Designing an antibody Fv against a putative iron-only hydrogenase system regulator

The site posed a problem of mixed chemistry: a largely helical surface where acidic and basic side chains lay beside histidines and aliphatic groups. A binder had to cover the nonpolar parts without leaving buried charges unpaired. The target was a bacterial putative iron-only hydrogenase system regulator, or possibly one domain of it.

Target sequence: MNNRIGVVGIVIEDSQQVDKINDILHVHAGVIAGRMGIPHPNGRDVNVISIVVDGTTDDIGSLTGKLGVLNGVSVKSALSKKTY

Starting Fv: VH: QVQLVESGGGVVQPGGSLRLSCAASGFTFSDSYMHWVRQVPGKGLEWVAIILTGIDITYYADSVQGRFTISRDNSKKTLFLRMNSLRAEDTAVYYCAKDLNKLRVLEYWGQGTLVTVSS VL: DIQMTQSPSTLSASVGDRVTITCRASQGLRVGPAWYQQKPGKAPKLLIYKSSTLQSGVPSRFSGSGSGTEFTLTITSLQPEDFATYYCQQAGPLLTFGQGTKVEIK

Structure prediction before any mutation:
């Protein structure tokens, strides 16, 4: 049992990155158990996505690493201490 | 009719470089993920790299990471693989492949181009 | 990386036989694998994706099943044109193929 369960918060302050973020999330769908987000109202240049992750630390780190190199994108995770 | 035609294969010395091209037609190239897959003659398939619709979003097999670069020119409907620091184990037929609906499933394949790395 | 292990490596069968090829993943797959057929000197051809979805134009004698870590490709009435090597493939961020199963017609 090597999986951790947790959440990854994604804050997007450059709206031009949204399509890239959606493609990255799509490719890493194997570690994503759920996705929540409410688009901010028009006129606020911020989008927030929260995802539920279930995967090894390597697989989750691969996802967060790809997201974290994007300009205007902030990524934070909170993972379970127990493995499953 | 979807067509993928690879070119640029040949014989190269170890440590050398080579650029493969893949001319695509019959589909909306800019909307598709594209892949390179290789096969040592008489052996199995090995996935090499993917490029997404965003031209700067790429993933590589560990065996080629840092040595190979996948790229695309959407205006010319052409996929590329630049291979540097070539090794004998890179000898293979290289296939260009079109992704099916972003599923990372290889719907259409080219005929392949042979790369031989030998001294 | 998710490793894909196929069995058997080689299989001999007669026309009309039911053939089953197994692919095991080193960890559970959320999205089921794809299956490919390759004849000598040709590029692979997609048969099945998402474990059990038959690609357009593929004969209905081919079917896929399985979940978790174990998946199968079945040919219910082997035809002479089914002599080929078959590969499974998982669709993670880094794609991996099984090592292949050669089906030989007796």

All structures and binding changes were computed, and none was checked by measurement. H: and L: mark the binder's heavy and light chains, numbered sequentially rather than by an antibody scheme. Target residues have no prefix.

The first design combined H:L52I/H:D56S/H:L103I. H:L52 had rested against D23 and V27, H:D56 had formed a salt bridge with K20, and H:L103 had grazed H26. The binder showed a large predicted loss in affinity relative to the start. No reliable complex emerged. The lost charge pair or the branching of H:I52 may have been responsible.

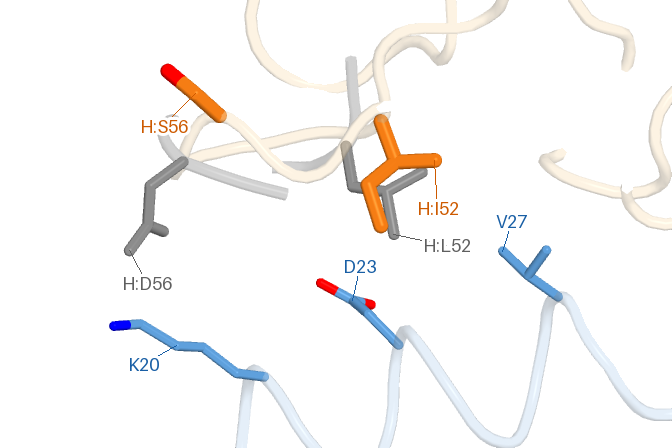
H:L52I/H:D56S near K20, D23 and V27, with old side chains gray, new ones orange and target residues blue. In every panel, a dashed line is a polar contact in that particular model; some don't hold up in repeat predictions, and the text doesn't count them.

Next came H:Y59I/H:K102E. H:Y59 had contacted V27, H28 and K66 and hydrogen-bonded to H28, while H:K102 had paired with D23 and made a backbone hydrogen bond with H26. The mutations appeared to impair predicted binding severely. The binder could not be placed confidently, plausibly because a broad ring was gone and a carboxylate now faced D23.

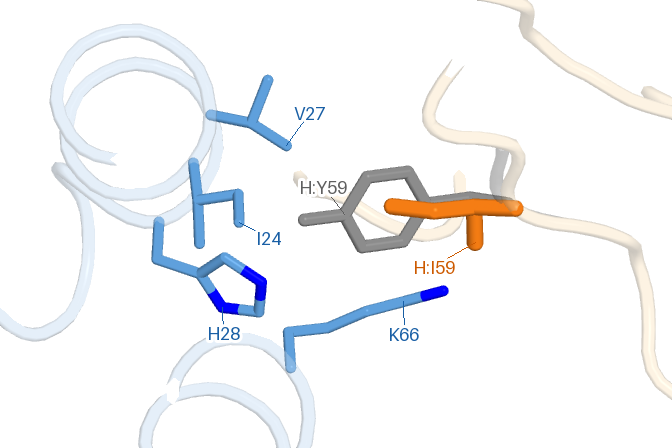
H:Y59I overlaid on the earlier pose, with I24, V27, H28 and K66.

L:G92N changed a CDR-L3 glycine that had no consistent target contact. The binder was predicted to bind tighter and became the running best. The asparagine made no steady contact either, so direct interactions did not explain the gain. Elsewhere, H:R104 gained a hydrogen bond to the V27 backbone and L:P93 left H28, perhaps reflecting a loop adjustment.

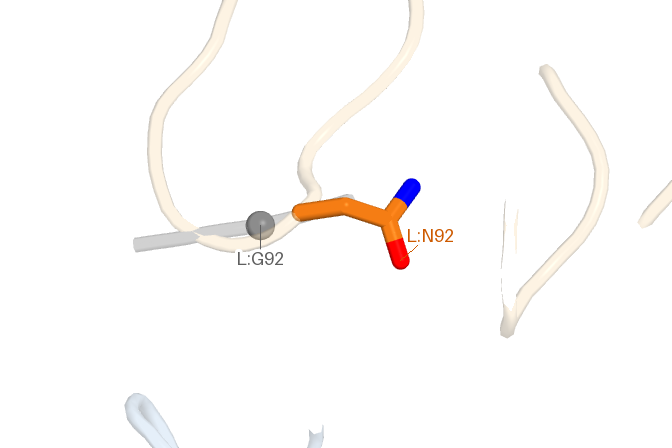
L:G92N, with no target residue close enough to draw.

H:G54S/H:I57L altered CDR-H2, where the glycine had brushed D23 and the isoleucine had lain against K20 and I24. The modelled interaction was weaker than that of the running best. H:S54 reached K20, H:L57 kept both partners, and L:P93 regained H28. These contacts did not explain the loss, though leucine may have fitted less well.

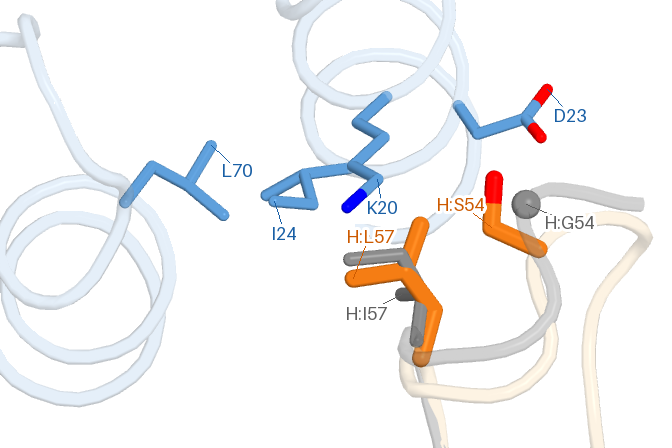
H:G54S/H:I57L with K20, D23, I24 and L70.

H:L52K replaced the leucine lying over D23 and V27. Predicted affinity fell far below the running best, and no dependable pose was found. Although lysine might have paired with D23, the position probably needed a nonpolar group against V27.

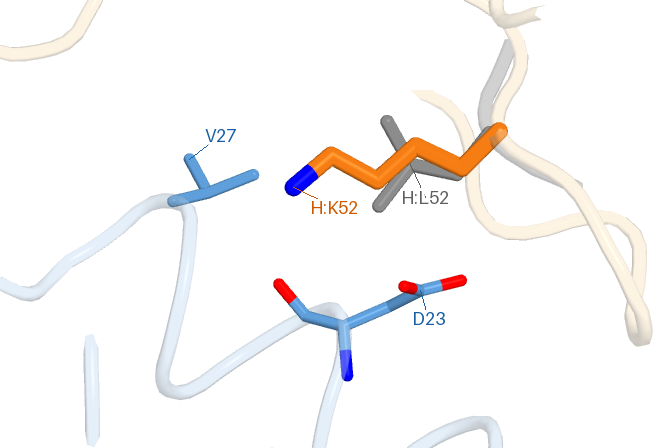
H:L52K laid onto the earlier pose, beside D23 and V27.

H:T53R replaced a threonine that had hydrogen-bonded to D23. It appeared to have essentially no effect on predicted binding and was not kept. Arginine formed a salt bridge with D23, whose benefit may have been offset by desolvating and ordering a long side chain.

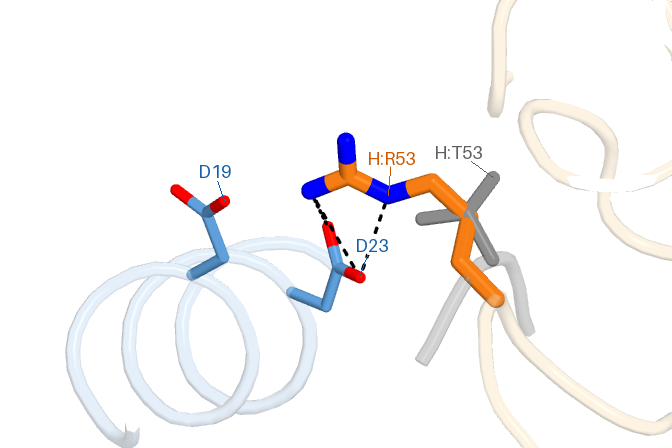
H:T53R with D19 and D23.

In H:Y33A/H:Y59I/H:R104Q, H:Y33 had covered D23 and H26 and hydrogen-bonded to D23. H:Y59 had spanned V27, H28 and K66, and H:R104 had touched V27 and bonded to its backbone. The binder was predicted to bind far more loosely. Its placement was uncertain, probably because shrinking three side chains removed too much contact surface.

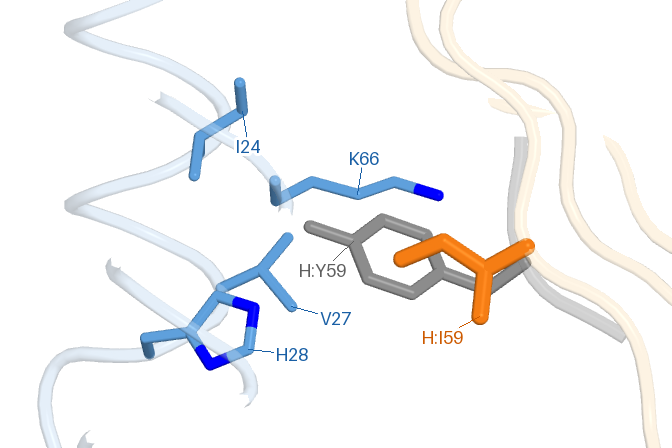
H:Y59I superimposed on the earlier pose, near I24, V27, H28 and K66.

H:Y33H/H:D56W changed the tyrosine on D23 and H26 and the aspartate paired with K20. The computed interaction was much weaker than that of the running best, with no trustworthy pose. Trading a salt bridge for a bulky indole was one possible cause, and the smaller, more polar ring at H:33 was another.

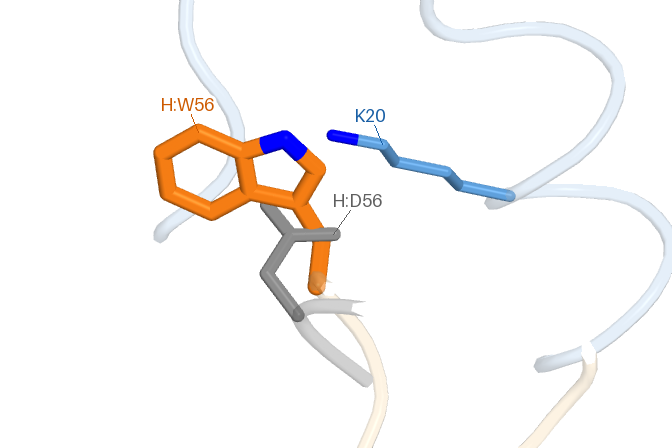
H:D56W overlaid on the earlier pose, beside K20.

H:T53D replaced the hydroxyl bonded to D23 with a carboxylate. The binder showed a large predicted loss in affinity and no settled pose. Since threonine and arginine were both accommodated here, repulsion from D23 was the likely reason.

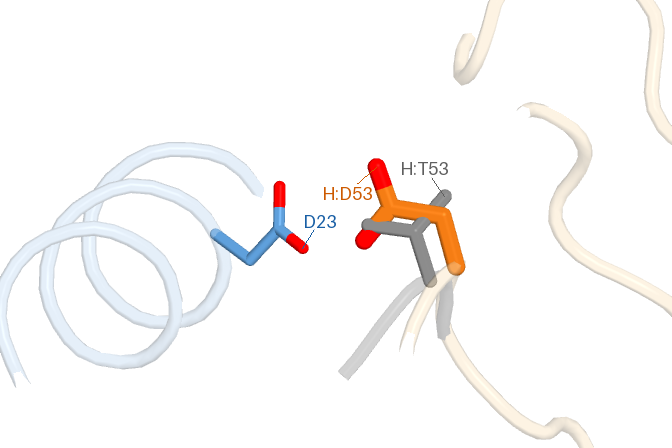
H:T53D placed on the earlier pose, with D23.

L:P93Y replaced a CDR-L3 proline resting on V27. It appeared to impair binding in the prediction. The tyrosine lay against H28 instead. H:R104 moved its hydrogen bond from the V27 backbone to that of H26, H:K102 lost its bond with H26, and L:R30 reached A33. The large ring may have nudged the interface out of register.

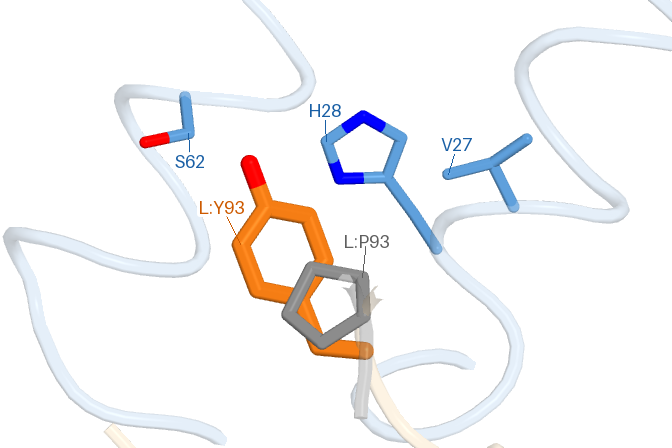
L:P93Y with V27, H28 and S62.

H:I57Q changed the isoleucine covering K20 and I24. The binder was expected to bind more loosely than the running best. Glutamine stayed on K20 and hydrogen-bonded to its backbone but lost I24, suggesting that the polar bond did not repay the nonpolar contact.

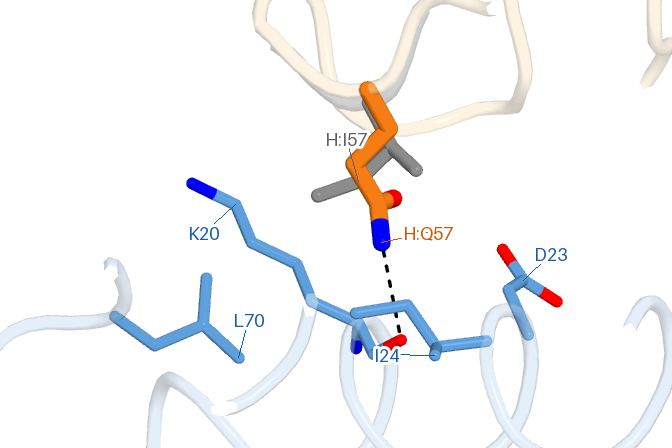
H:I57Q with K20, D23, I24 and L70.

H:Y59A removed the ring spanning V27, H28 and K66. The modelled interaction was far weaker than that of the running best, and no reliable complex formed. This single mutation isolated the tyrosine, whose broad packing and hydrogen bond to H28 probably anchored the binder.

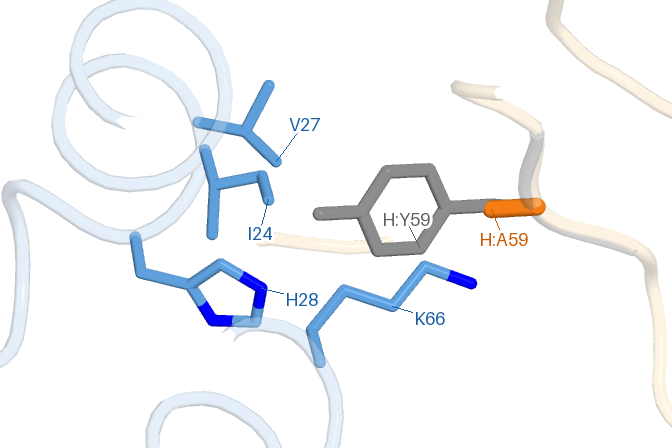
H:Y59A laid onto the earlier pose, with I24, V27, H28 and K66.

H:Y59F/H:R104N removed the hydroxyl of the tyrosine bonded to H28 and shortened the arginine on V27. Predicted affinity dropped steeply, leaving no convincing pose. Either the missing hydroxyl or poorer coverage of V27 could have been responsible.

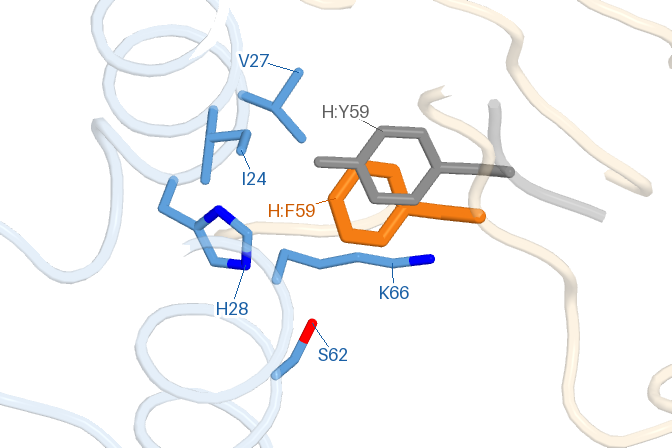
H:Y59F with I24, V27, H28, S62 and K66.

H:Y33F/H:T53R changed two residues that had hydrogen-bonded to D23, the tyrosine also touching H26. The pair appeared to improve predicted binding and joined L:G92N in the running best. H:F33 lay against D23 and H:R53 formed a salt bridge with it. H:L52 reached I24, L:R30 reached A33, and H:R104 bonded to the H26 backbone, while H:K102 lost its bond with H26. Because H:T53R alone had been neutral, the gain seemed to need phenylalanine, perhaps because arginine made the tyrosine hydroxyl redundant.

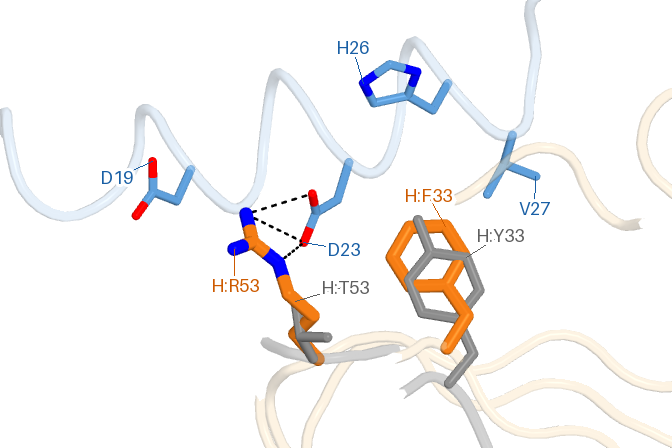
H:Y33F/H:T53R with D19, D23, H26 and V27.

In H:G54S/H:R104L, the glycine had lacked a steady contact, and the arginine had touched V27 and bonded to the H26 and V27 backbones. The binder was predicted to bind tighter, and both mutations were carried forward. H:S54 met K20, and H:L104 kept the V27 contact without those bonds. H:F33 also reached V27, and L:N92 hydrogen-bonded to D59. Nonpolar cover of V27 may have mattered more than the backbone bonds, though neither mutation was tested alone.

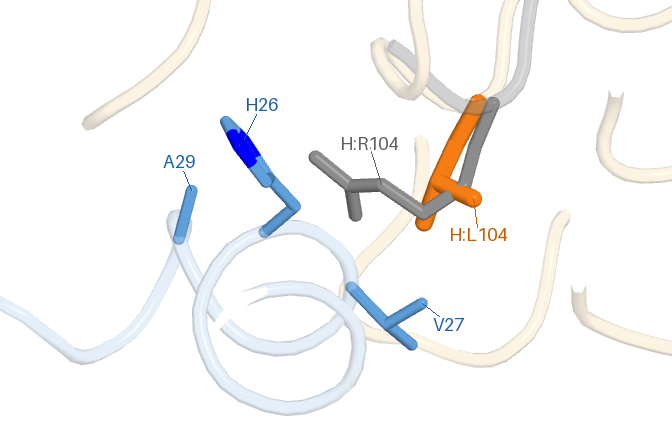
H:R104L with H26, V27 and A29.

H:I55P/L:V31L/L:P93V followed. H:I55 had made no lasting contact, L:V31 had touched A29, and L:P93 had lain on V27 and H28. The computed interaction was stronger, making this the running best. H:P55 still had no steady contact, L:L31 covered both A29 and G30, and L:V93 met D59. The H:F33 contact with V27 and the L:N92 bond to D59 disappeared. Leucine's longer reach or altered loop shapes could have helped, but the contributions could not be separated.

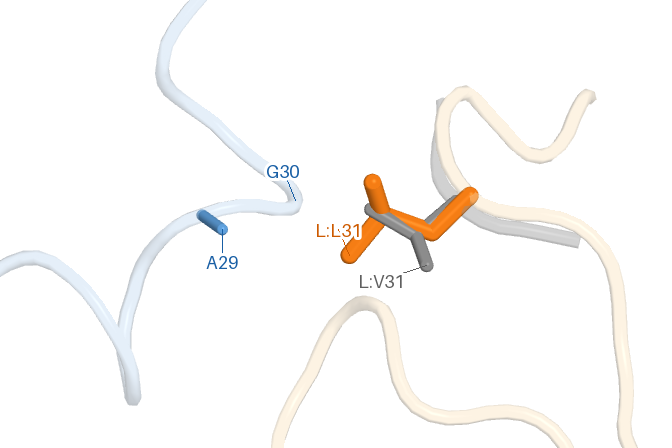
L:V31L with A29 and G30.

H:F33L/L:R30Y replaced the ring on D23 and H26 and an arginine that had bonded to the G30 backbone, touched A33 and formed a salt bridge with D54. The binder showed a predicted loss in affinity relative to the running best. H:L33 only grazed D23, which H:K102 now leaned against. L:Y30 contacted A33 and D54 and hydrogen-bonded to D54. Reduced packing at H:33 or loss of the charge pair and backbone bond probably accounted for the decline.

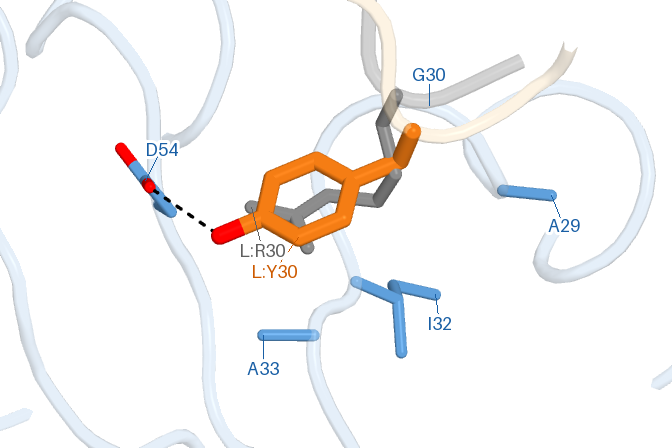
L:R30Y with A29, G30, I32, A33 and D54.

The best design overall carried H:Y33F/H:T53R/H:G54S/H:I55P/H:R104L/L:V31L/L:G92N/L:P93V and was predicted to bind far better than the start.

Final Fv: VH: QVQLVESGGGVVQPGGSLRLSCAASGFTFSDSFMHWVRQVPGKGLEWVAIILRSPDITYYADSVQGRFTISRDNSKKTLFLRMNSLRAEDTAVYYCAKDLNKLLVLEYWGQGTLVTVSS VL: DIQMTQSPSTLSASVGDRVTITCRASQGLRLGPAWYQQKPGKAPKLLIYKSSTLQSGVPSRFSGSGSGTEFTLTITSLQPEDFATYYCQQANVLLTFGQGTKVEIK

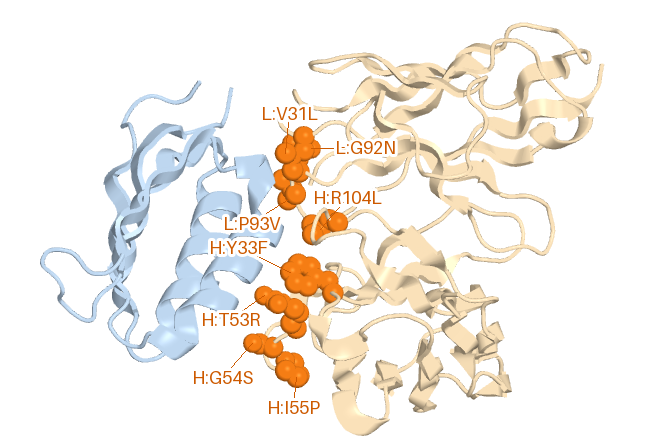
The final complex, with the target pale blue, the binder pale orange and side chains that differ from the start as orange spheres.

The predictions favored nonpolar cover of I24 and V27 by H:L52, H:I57 and H:L104, with tyrosine at H:59 spanning V27, H28 and K66. Around this patch they favored complementary charges: H:R53 and H:K102 at D23, H:D56 at K20, and L:R30 at D54, although the last three were only changed alongside other residues. Phenylalanine at H:33 was favored together with H:R53. Asparagine at L:92 helped alone, whereas H:S54, H:P55, H:L104, L:L31 and L:V93 were supported only in combinations. The predictions argued against an acid facing D23, lysine at H:52, glutamine at H:57, a small side chain at H:59 and a bulky ring at L:93.